The starting design is a nanobody modelled against EthD, an ethyl tert-butyl ether degradation protein from Sphingomonadaceae. Its CDR3 reaches between the target's helices and strands, while CDR1 rests against a helix. Nothing here was measured: the structures and outcomes all come from structure prediction.

Target sequence: MARYLLLALNGPTSGEGDEETYNEWYRTTHLPDLLALDGIETAERFEVVMSNTQWPYVAAYTIETDDIDTLLQDMTDKPRPFSPTFDRSKSAFILARKLKD

Starting nanobody: QVQLVESGGGLVQAGGSLRLSCAASGFTIKVYNAAWYRQAPGKEREWVAAISGTGGTTRYADSVKGRFTISRDNAKNTVYLQMNSLKPEDTAVYYCNVYLDLGDAGILEYWGQGTQVTVSA

Predicted starting complex, target first:
């Protein structure tokens, strides 16, 4: 088993009320859906308070798996409905494996 | 450097066959879904075929069903398009595409530079 950190950096569309809808969807639908995937241990969201980048929010997932490739394939192959207030044009990610001490 | 490089294009007579290859370097394609697209002069790029990361699911445009076969060899980091019973209307630049859709983490997508296929009457 190896441990990973997946950071999803994204934000809402810029319409009136979009940020509230986006945050509600993330909390009530998206995080629970990802926690149901095998290998994802925790899922938490953070509001960015300081950055030299453009993304206003971070979703942080901890992962423990012996086959990260299967998890990535499962994420790609099992579609999940996304809120229209999720701005797909402004997203980035970091997938990192925990260093061994 | 991350690259996709297509090869295997060329000139062929109608009814002939070609096999295109798309080789990845700088990354491993086995987690990515892959596809072939084509673009004829003066037309929009159109989807031709797709294959899942595992190779278990393939899909084809109606215009090529029964004539073209997409496949992959993950050990060789390569995707293929076998084109049989070629027609002049198959003349186009063929592009390889791979993508990984990680949902809220975004999409990773790479495109090749294309390889020319010309089918003479």
């Amino acid at each position: 088993m190896a441990r990973y950190l997946l950071l999803a950096l994204n934000g809402p569309t810029s319409g009136e009320g979009d940020e509230e809808t986006y945050n509600e969807w993330y909390r009530t639908t998206h995080l629970p859906d990802l926690l149901a995937l095998d290998g994802i241990e925790t899922a938490e969201r953070f509001e960015v308070v300081m950055s030299n980048t453009q993304w206003p929010y971070v979703a942080a997932y901890t992962i423990e798996t012996d086959d990260i490739d299967t998890l990535l394939q499962d994420m790609t192959d099992k579609p999940r409905p996304f809120s229209p207030t999720f701005d797909r044009s402004k997203s980035a990610f970091i997938l990192a494996r925990k260093l061994k001490d | 450097q991350v690259q996709l490089v297509e090869s295997g294009g060329g000139l062929v007579q109608a009814g002939g066959s070609l096999r295109l290859s798309c080789a990845a370097s700088g990354f491993t394609i086995k987690v990515y879904n892959a596809a072939w697209y084509r673009q004829a002069p003066g037309k929009e790029r159109e989807w031709v075929a797709a294959i899942s990361g595992t190779g278990g699911t393939t899909r084809y445009a109606d215009s090529v069903k029964g004539r073209f076969t997409i496949s992959r060899d993950n050990a060789k980091n390569t995707v293929y398009l076998q084109m049989n019973s070629l027609k002049p209307e198959d003349t186009a630049v063929y592009y390889c595409n791979v993508y990984l859709d990680l949902g809220d983490a975004g999409i990773l997508e790479y495109w090749g530079q294309g390889t020319q296929v010309t089918v003479s009457a």

Numbering is sequential along each chain, not an antibody scheme, and residues are the nanobody's unless marked as the target's. In CDR3, D104 hydrogen-bonds to target Y26, H30 and Y61, D101 forms a salt bridge with target R88, and L102, A105 and L108 gather around target F93. In CDR1, K30 pairs with target D69. Each variant is compared with its parent, the best design so far.

The first variant combines N33S in CDR1 with L100E and D101N in CDR3. N33 grazes target T76 and D77, L100 rests on target T76, and D101 adds a backbone hydrogen bond with that threonine to its salt bridge. Computed binding goes down sharply, and the model finds no reliable placement. Losing the charge pair or making a hydrophobic contact acidic could each be responsible.

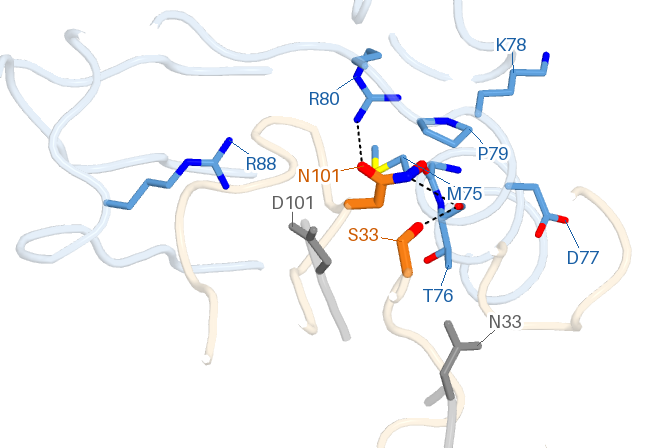
D101N and N33S are shown near target T76, D77 and R88, with old side chains gray, new ones orange and target residues blue. Dashes in these pictures mark polar contacts in a single prediction; the description keeps to bonds found in a majority of the models.

G103A changes a CDR3 glycine that only brushes target F82, F86 and R88. The variant outperforms the start in silico and becomes the parent. The new methyl group meets target L34, probably filling some empty hydrophobic space.

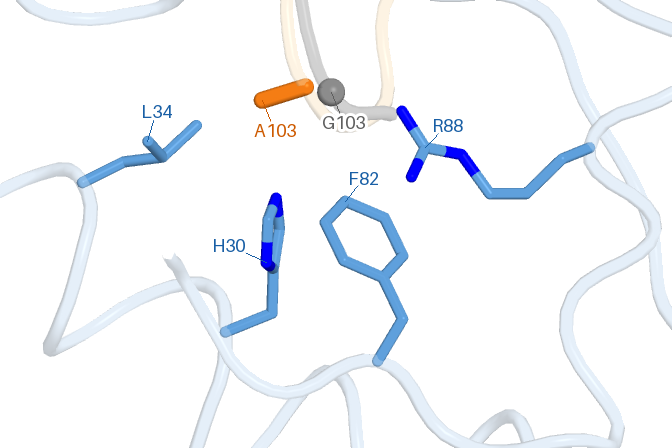
G103A is shown with target H30, L34, F82 and R88.

V31K replaces a CDR1 valine lying against target D69 and Q73. By the model, this variant is much less likely to bind, and its position is uncertain. Despite the nearby aspartate, the spot may suit a compact hydrophobic side chain better than a long charged one.

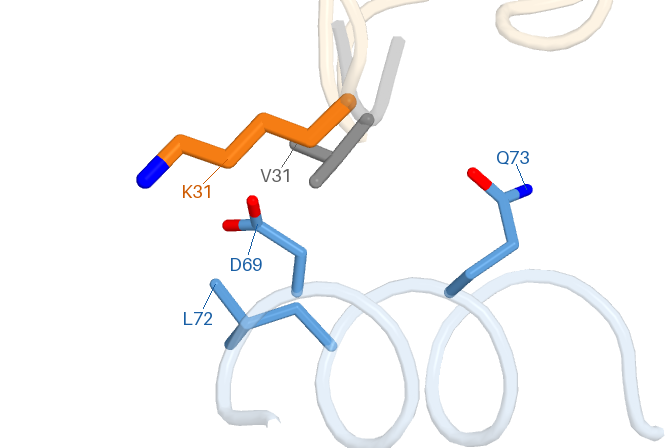
V31K appears beside target D69, L72 and Q73.

The next variant joins V31K to D104G and A105M. Besides the valine's helix contact, this alters D104, with its hydrogen bonds to target Y26, H30 and Y61, and A105, which sits on target A8 and F93. It underperforms heavily in silico, with no dependable pose. V31K is damaging alone, so any further cost of the CDR3 mutations is unknown.

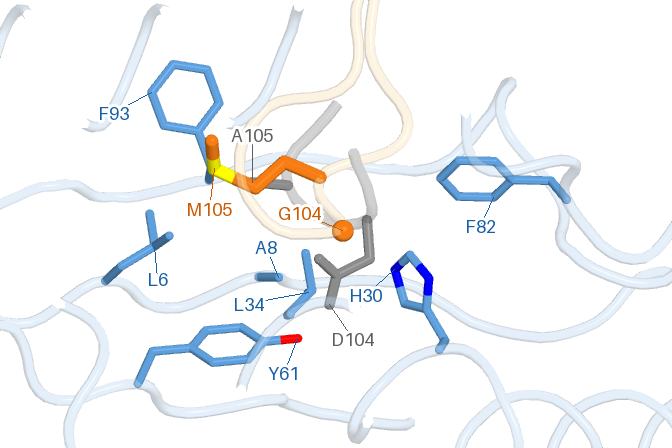
D104G and A105M are shown among target A8, H30, Y61 and F93.

A105P changes only the alanine on target A8 and F93. Computed binding falls steeply, and no clear arrangement emerges. Proline removes a backbone NH and restricts the loop's shape, either of which might spoil the fit against the strands.

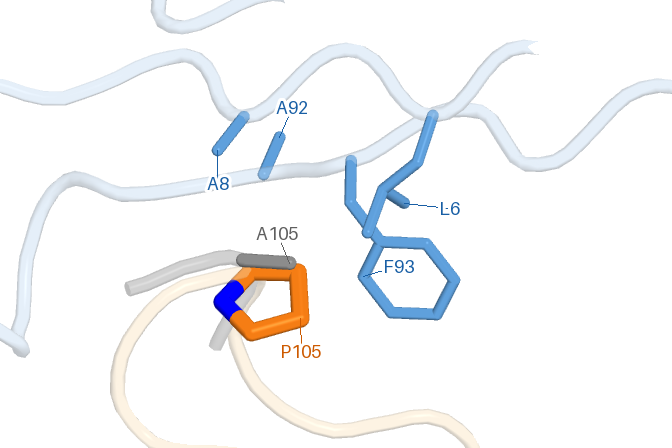
A105P is shown with target L6, A8, A92 and F93.

A103Y and L108Q alter CDR3 residues touching target L34 and F93, respectively. The model makes this variant more likely to bind, and both mutations carry forward. Y103 contacts target L34, M75, R80 and F82 and hydrogen-bonds to the backbone of target M75 and K78, while its own backbone bonds to target R88. Q108 stays on target F93, I107 gains contact with target R88, and D101 loses a backbone-to-backbone bond with target T76. A ring with a polar tip plausibly suits a hydrophobic pocket edged by backbone, though this variant cannot apportion the credit.

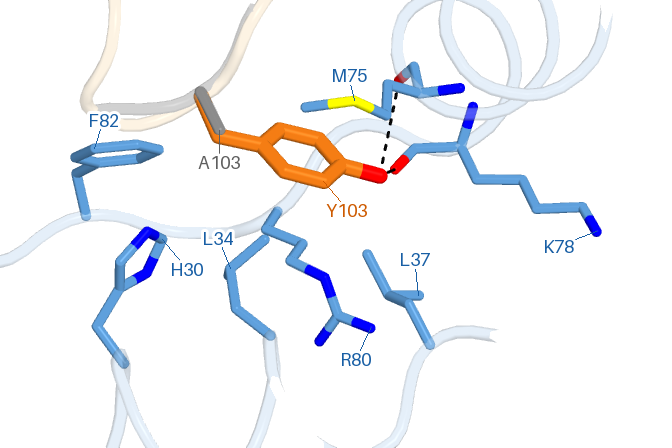
A103Y is shown among target L34, M75, K78, R80 and F82.

T54H and I107M change a CDR2 threonine that skims target Q73 and the isoleucine on target R88. Computed binding goes down. H54 gains contact with target T70 and Q73, but M107 nearly loses the arginine. That loss may outweigh the gain, or histidine may itself fit poorly.

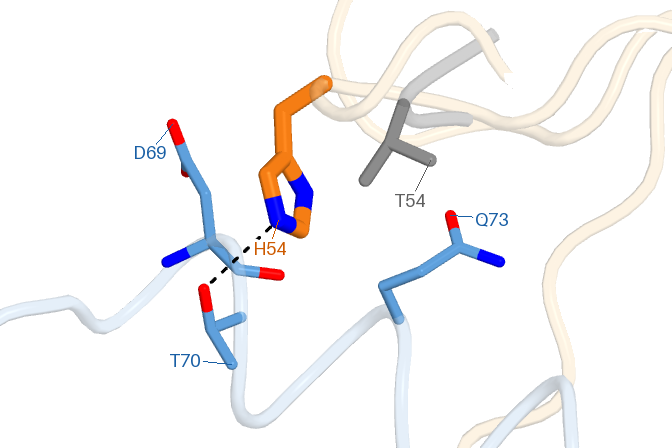
T54H appears beside target D69, T70 and Q73.

L100I comes with D101Q. In the parent, L100 touches target L72, and D101 engages target T76 and R88. The variant underperforms by a wide margin in silico and cannot be placed reliably. Glutamine lacks the charge for the salt bridge, a plausible cause, although isoleucine's branching could also disturb the loop.

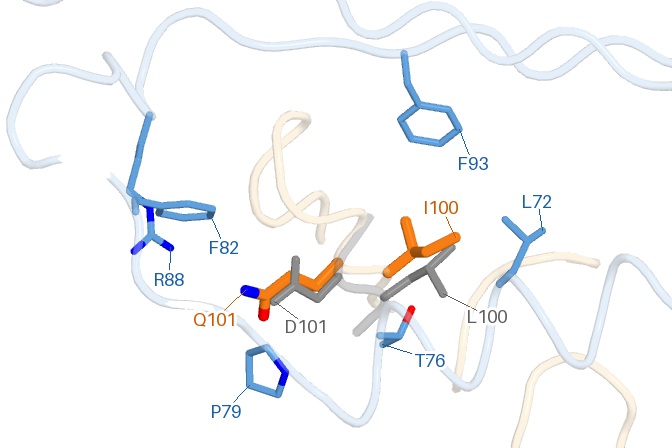
L100I and D101Q are shown with target L72, T76 and R88.

G53N and Y99T replace a CDR2 glycine at the edge of target Q73 and a CDR3 tyrosine resting on target T76. Binding becomes far less likely, by the model. N53 meets target Q73, T99 scarcely reaches target T76, and N33 loses a hydrogen bond to target D77. The missing ring may have supported the loop, but these contacts do not clearly explain so large a drop.

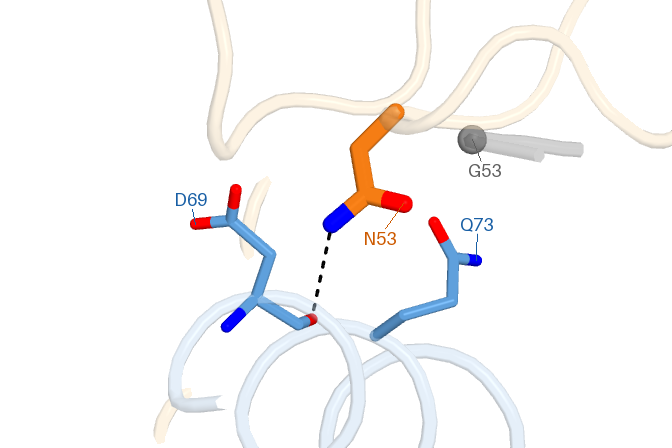
G53N is shown near target D69 and Q73.

L100M swaps the leucine on target L72. Computed binding is essentially unchanged, and the parent stays. M100 only grazes target T76, while D101 regains its backbone-to-backbone bond there. The leucine contact may be minor, or the recovered bond may compensate.

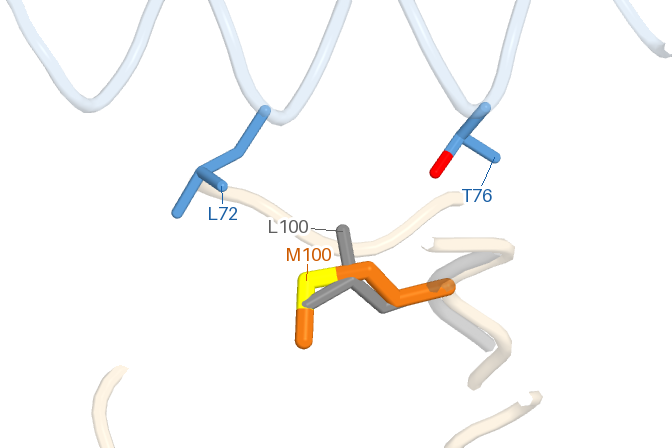
L100M appears with target L72 and T76.

Y103W replaces the tyrosine lodged among target L34, M75, R80 and F82. It performs about level with the parent in silico and is not kept. Tryptophan retains the bonds to the backbone of target M75 and K78 and adds target H30, D33 and L37 as neighbours, but gives up target F82. Elsewhere, D104 gains a backbone bond to target H30, and N33 loses its bond to target D77. Either aromatic hydrogen-bond donor seems to serve.

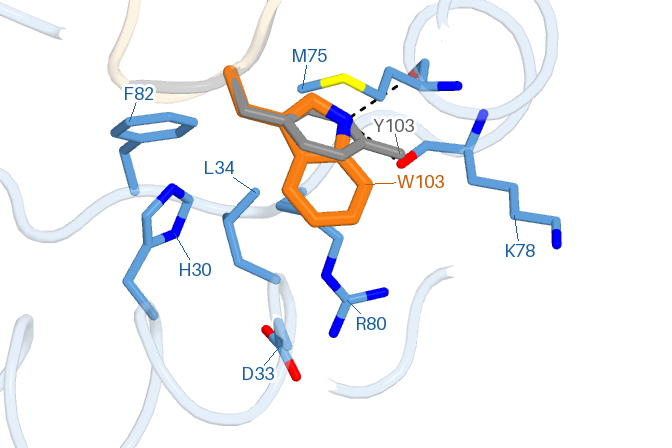
Y103W is shown among target H30, D33, L34, M75 and K78.

N33A, S52T and G53A come together. N33 hydrogen-bonds to target D77, S52 in CDR2 has no lasting contact, and G53 brushes target Q73. Computed binding goes up strongly, making this the new parent. A33 makes little contact, but T52 now rests on target D77, the backbones of A53 and T54 and the hydroxyl of T54 bond to that aspartate, and A53 and T54 lie against target Q73. D101 loses its packing on target T76, and Q108 leaves target F93. CDR2 appears to take over the carboxylate and satisfy it more fully, though no single mutation can be credited.

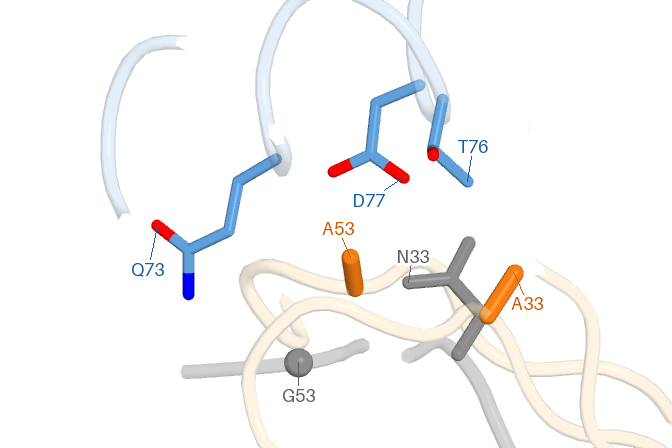
N33A and G53A are shown with target Q73, T76 and D77.

Y103G removes the ring that now touches target L34, M75, P79, R80 and F82. The variant underperforms its parent in silico. Glycine merely skims target F82 and R88, the tyrosine's hydrogen bonds vanish, and A105 loses contact with target L6. This single mutation suggests that filling the pocket matters in its own right.

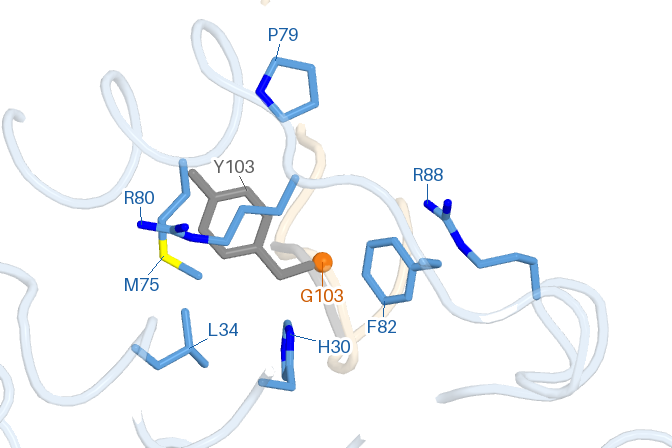
Y103G is shown among target L34, M75, P79, R80 and F82.

V31I, D101N and L102F alter the valine on target D69, L72 and Q73, the aspartate paired with target R88, and the leucine on target L72, M75 and F93. By the model, the result is much less likely to bind. F102 keeps the same partners and N101 retains the backbone bond to target T76, but the salt bridge is gone, I31 loses target L72, and T54 lets go of target Q73 and D77. The lost charge is a reasonable suspect, although the larger hydrophobic residues might also displace CDR2.

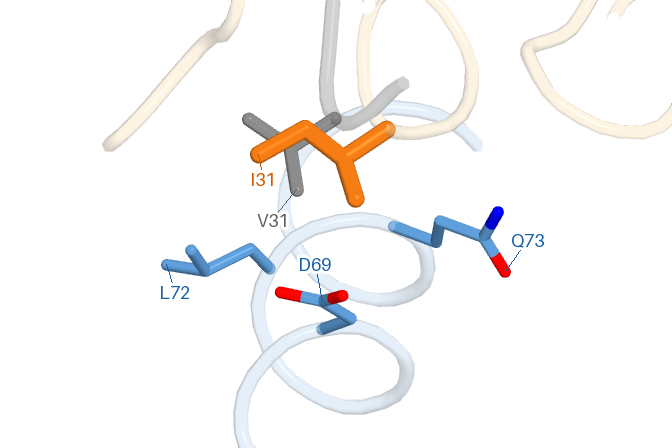
V31I appears beside target D69, L72 and Q73.

L102V, Y103F and A105D change that same leucine, the pocket tyrosine and the alanine on target L6, A8 and F93. Computed binding drops a long way, leaving no trustworthy pose. Aspartate would put a charge against hydrophobic side chains, while valine shortens the reach and phenylalanine lacks the bonding hydroxyl. Any of these could contribute.

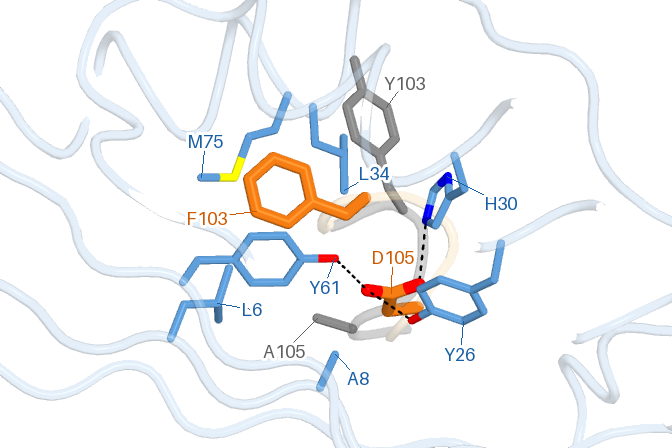
Y103F and A105D are shown with target L6, A8, L34 and M75.

T52K, D104Y and A105Y replace the threonine on target D77, the aspartate bonded to target Y26, H30 and Y61, and the alanine against the strands. In silico the variant underperforms severely, and its placement is unresolved. Two added rings probably crowd the site while removing the carboxylate's bonds, and lysine may disrupt CDR2.

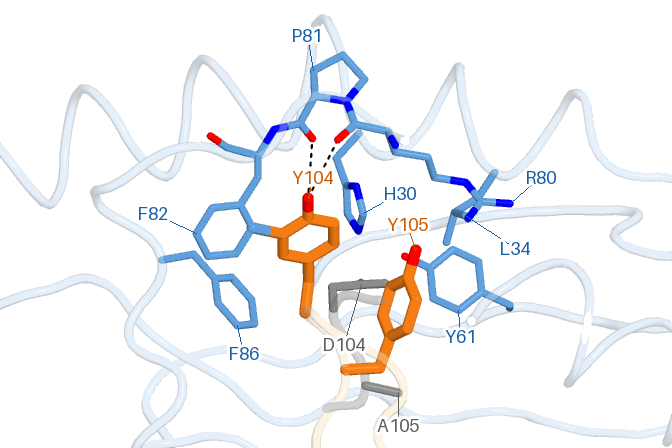
D104Y and A105Y are shown among target H30, Y61, F82 and F86.

T52I, Y99L and Y103L change the threonine on target D77, a tyrosine now just brushing target T76, and the pocket tyrosine. The model rates this variant far less likely to bind and settles on no pose. Each mutation removes a hydroxyl, and leucine cannot reproduce Y103's bonds to the target backbone, which may explain part of the loss.

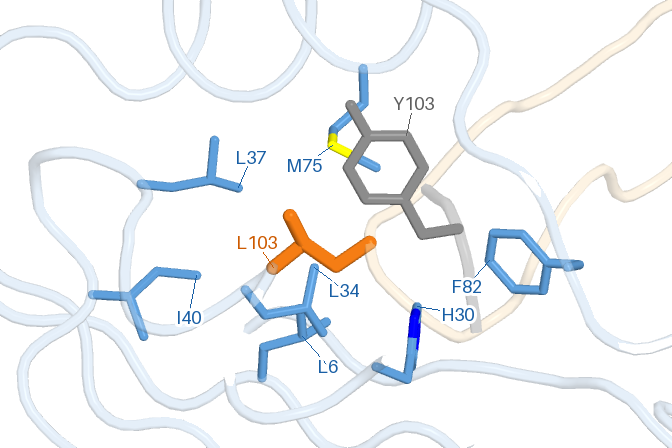
Y103L is shown with target L34, L37, M75 and F82.

The best design carries N33A, S52T, G53A, G103Y (by way of alanine) and L108Q. It far outperforms the start in silico, and its interface is predicted with confidence.

Final nanobody: QVQLVESGGGLVQAGGSLRLSCAASGFTIKVYAAAWYRQAPGKEREWVAAITATGGTTRYADSVKGRFTISRDNAKNTVYLQMNSLKPEDTAVYYCNVYLDLYDAGIQEYWGQGTQVTVSA

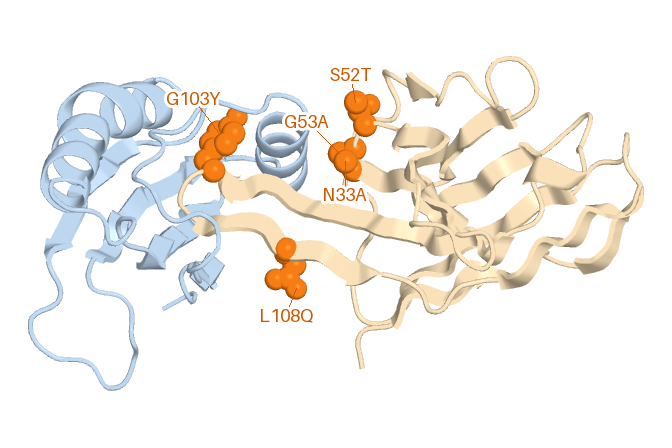
The final complex shows the target in pale blue and the nanobody in pale orange, with side chains that differ from the start as orange spheres.

Against this target, the predictions favor an interface carried by CDR3 positions 101 to 105. It has an aspartate at 101 for target R88, a leucine at 102 for target L72, M75 and F93, and an aromatic hydrogen-bond donor at 103, tyrosine or tryptophan, for the pocket by target L34 and M75. An aspartate at 104 meets target Y26, H30 and Y61, and a small alanine at 105 fits against the strands. The case for 101, 102 and 104 rests on contacts and combined mutations only.

Along the target helix, the predictions favor K30 and a compact V31 by target D69, and small residues at 33 and 52 to 54 that let CDR2 hydrogen-bond to target D77. Position 100 accepts leucine or methionine. The model disfavors lysine at 31, proline at 105 and glycine at 103, as well as combinations that neutralize D101, replace D104 or Y99, or put bulk or charge at 105.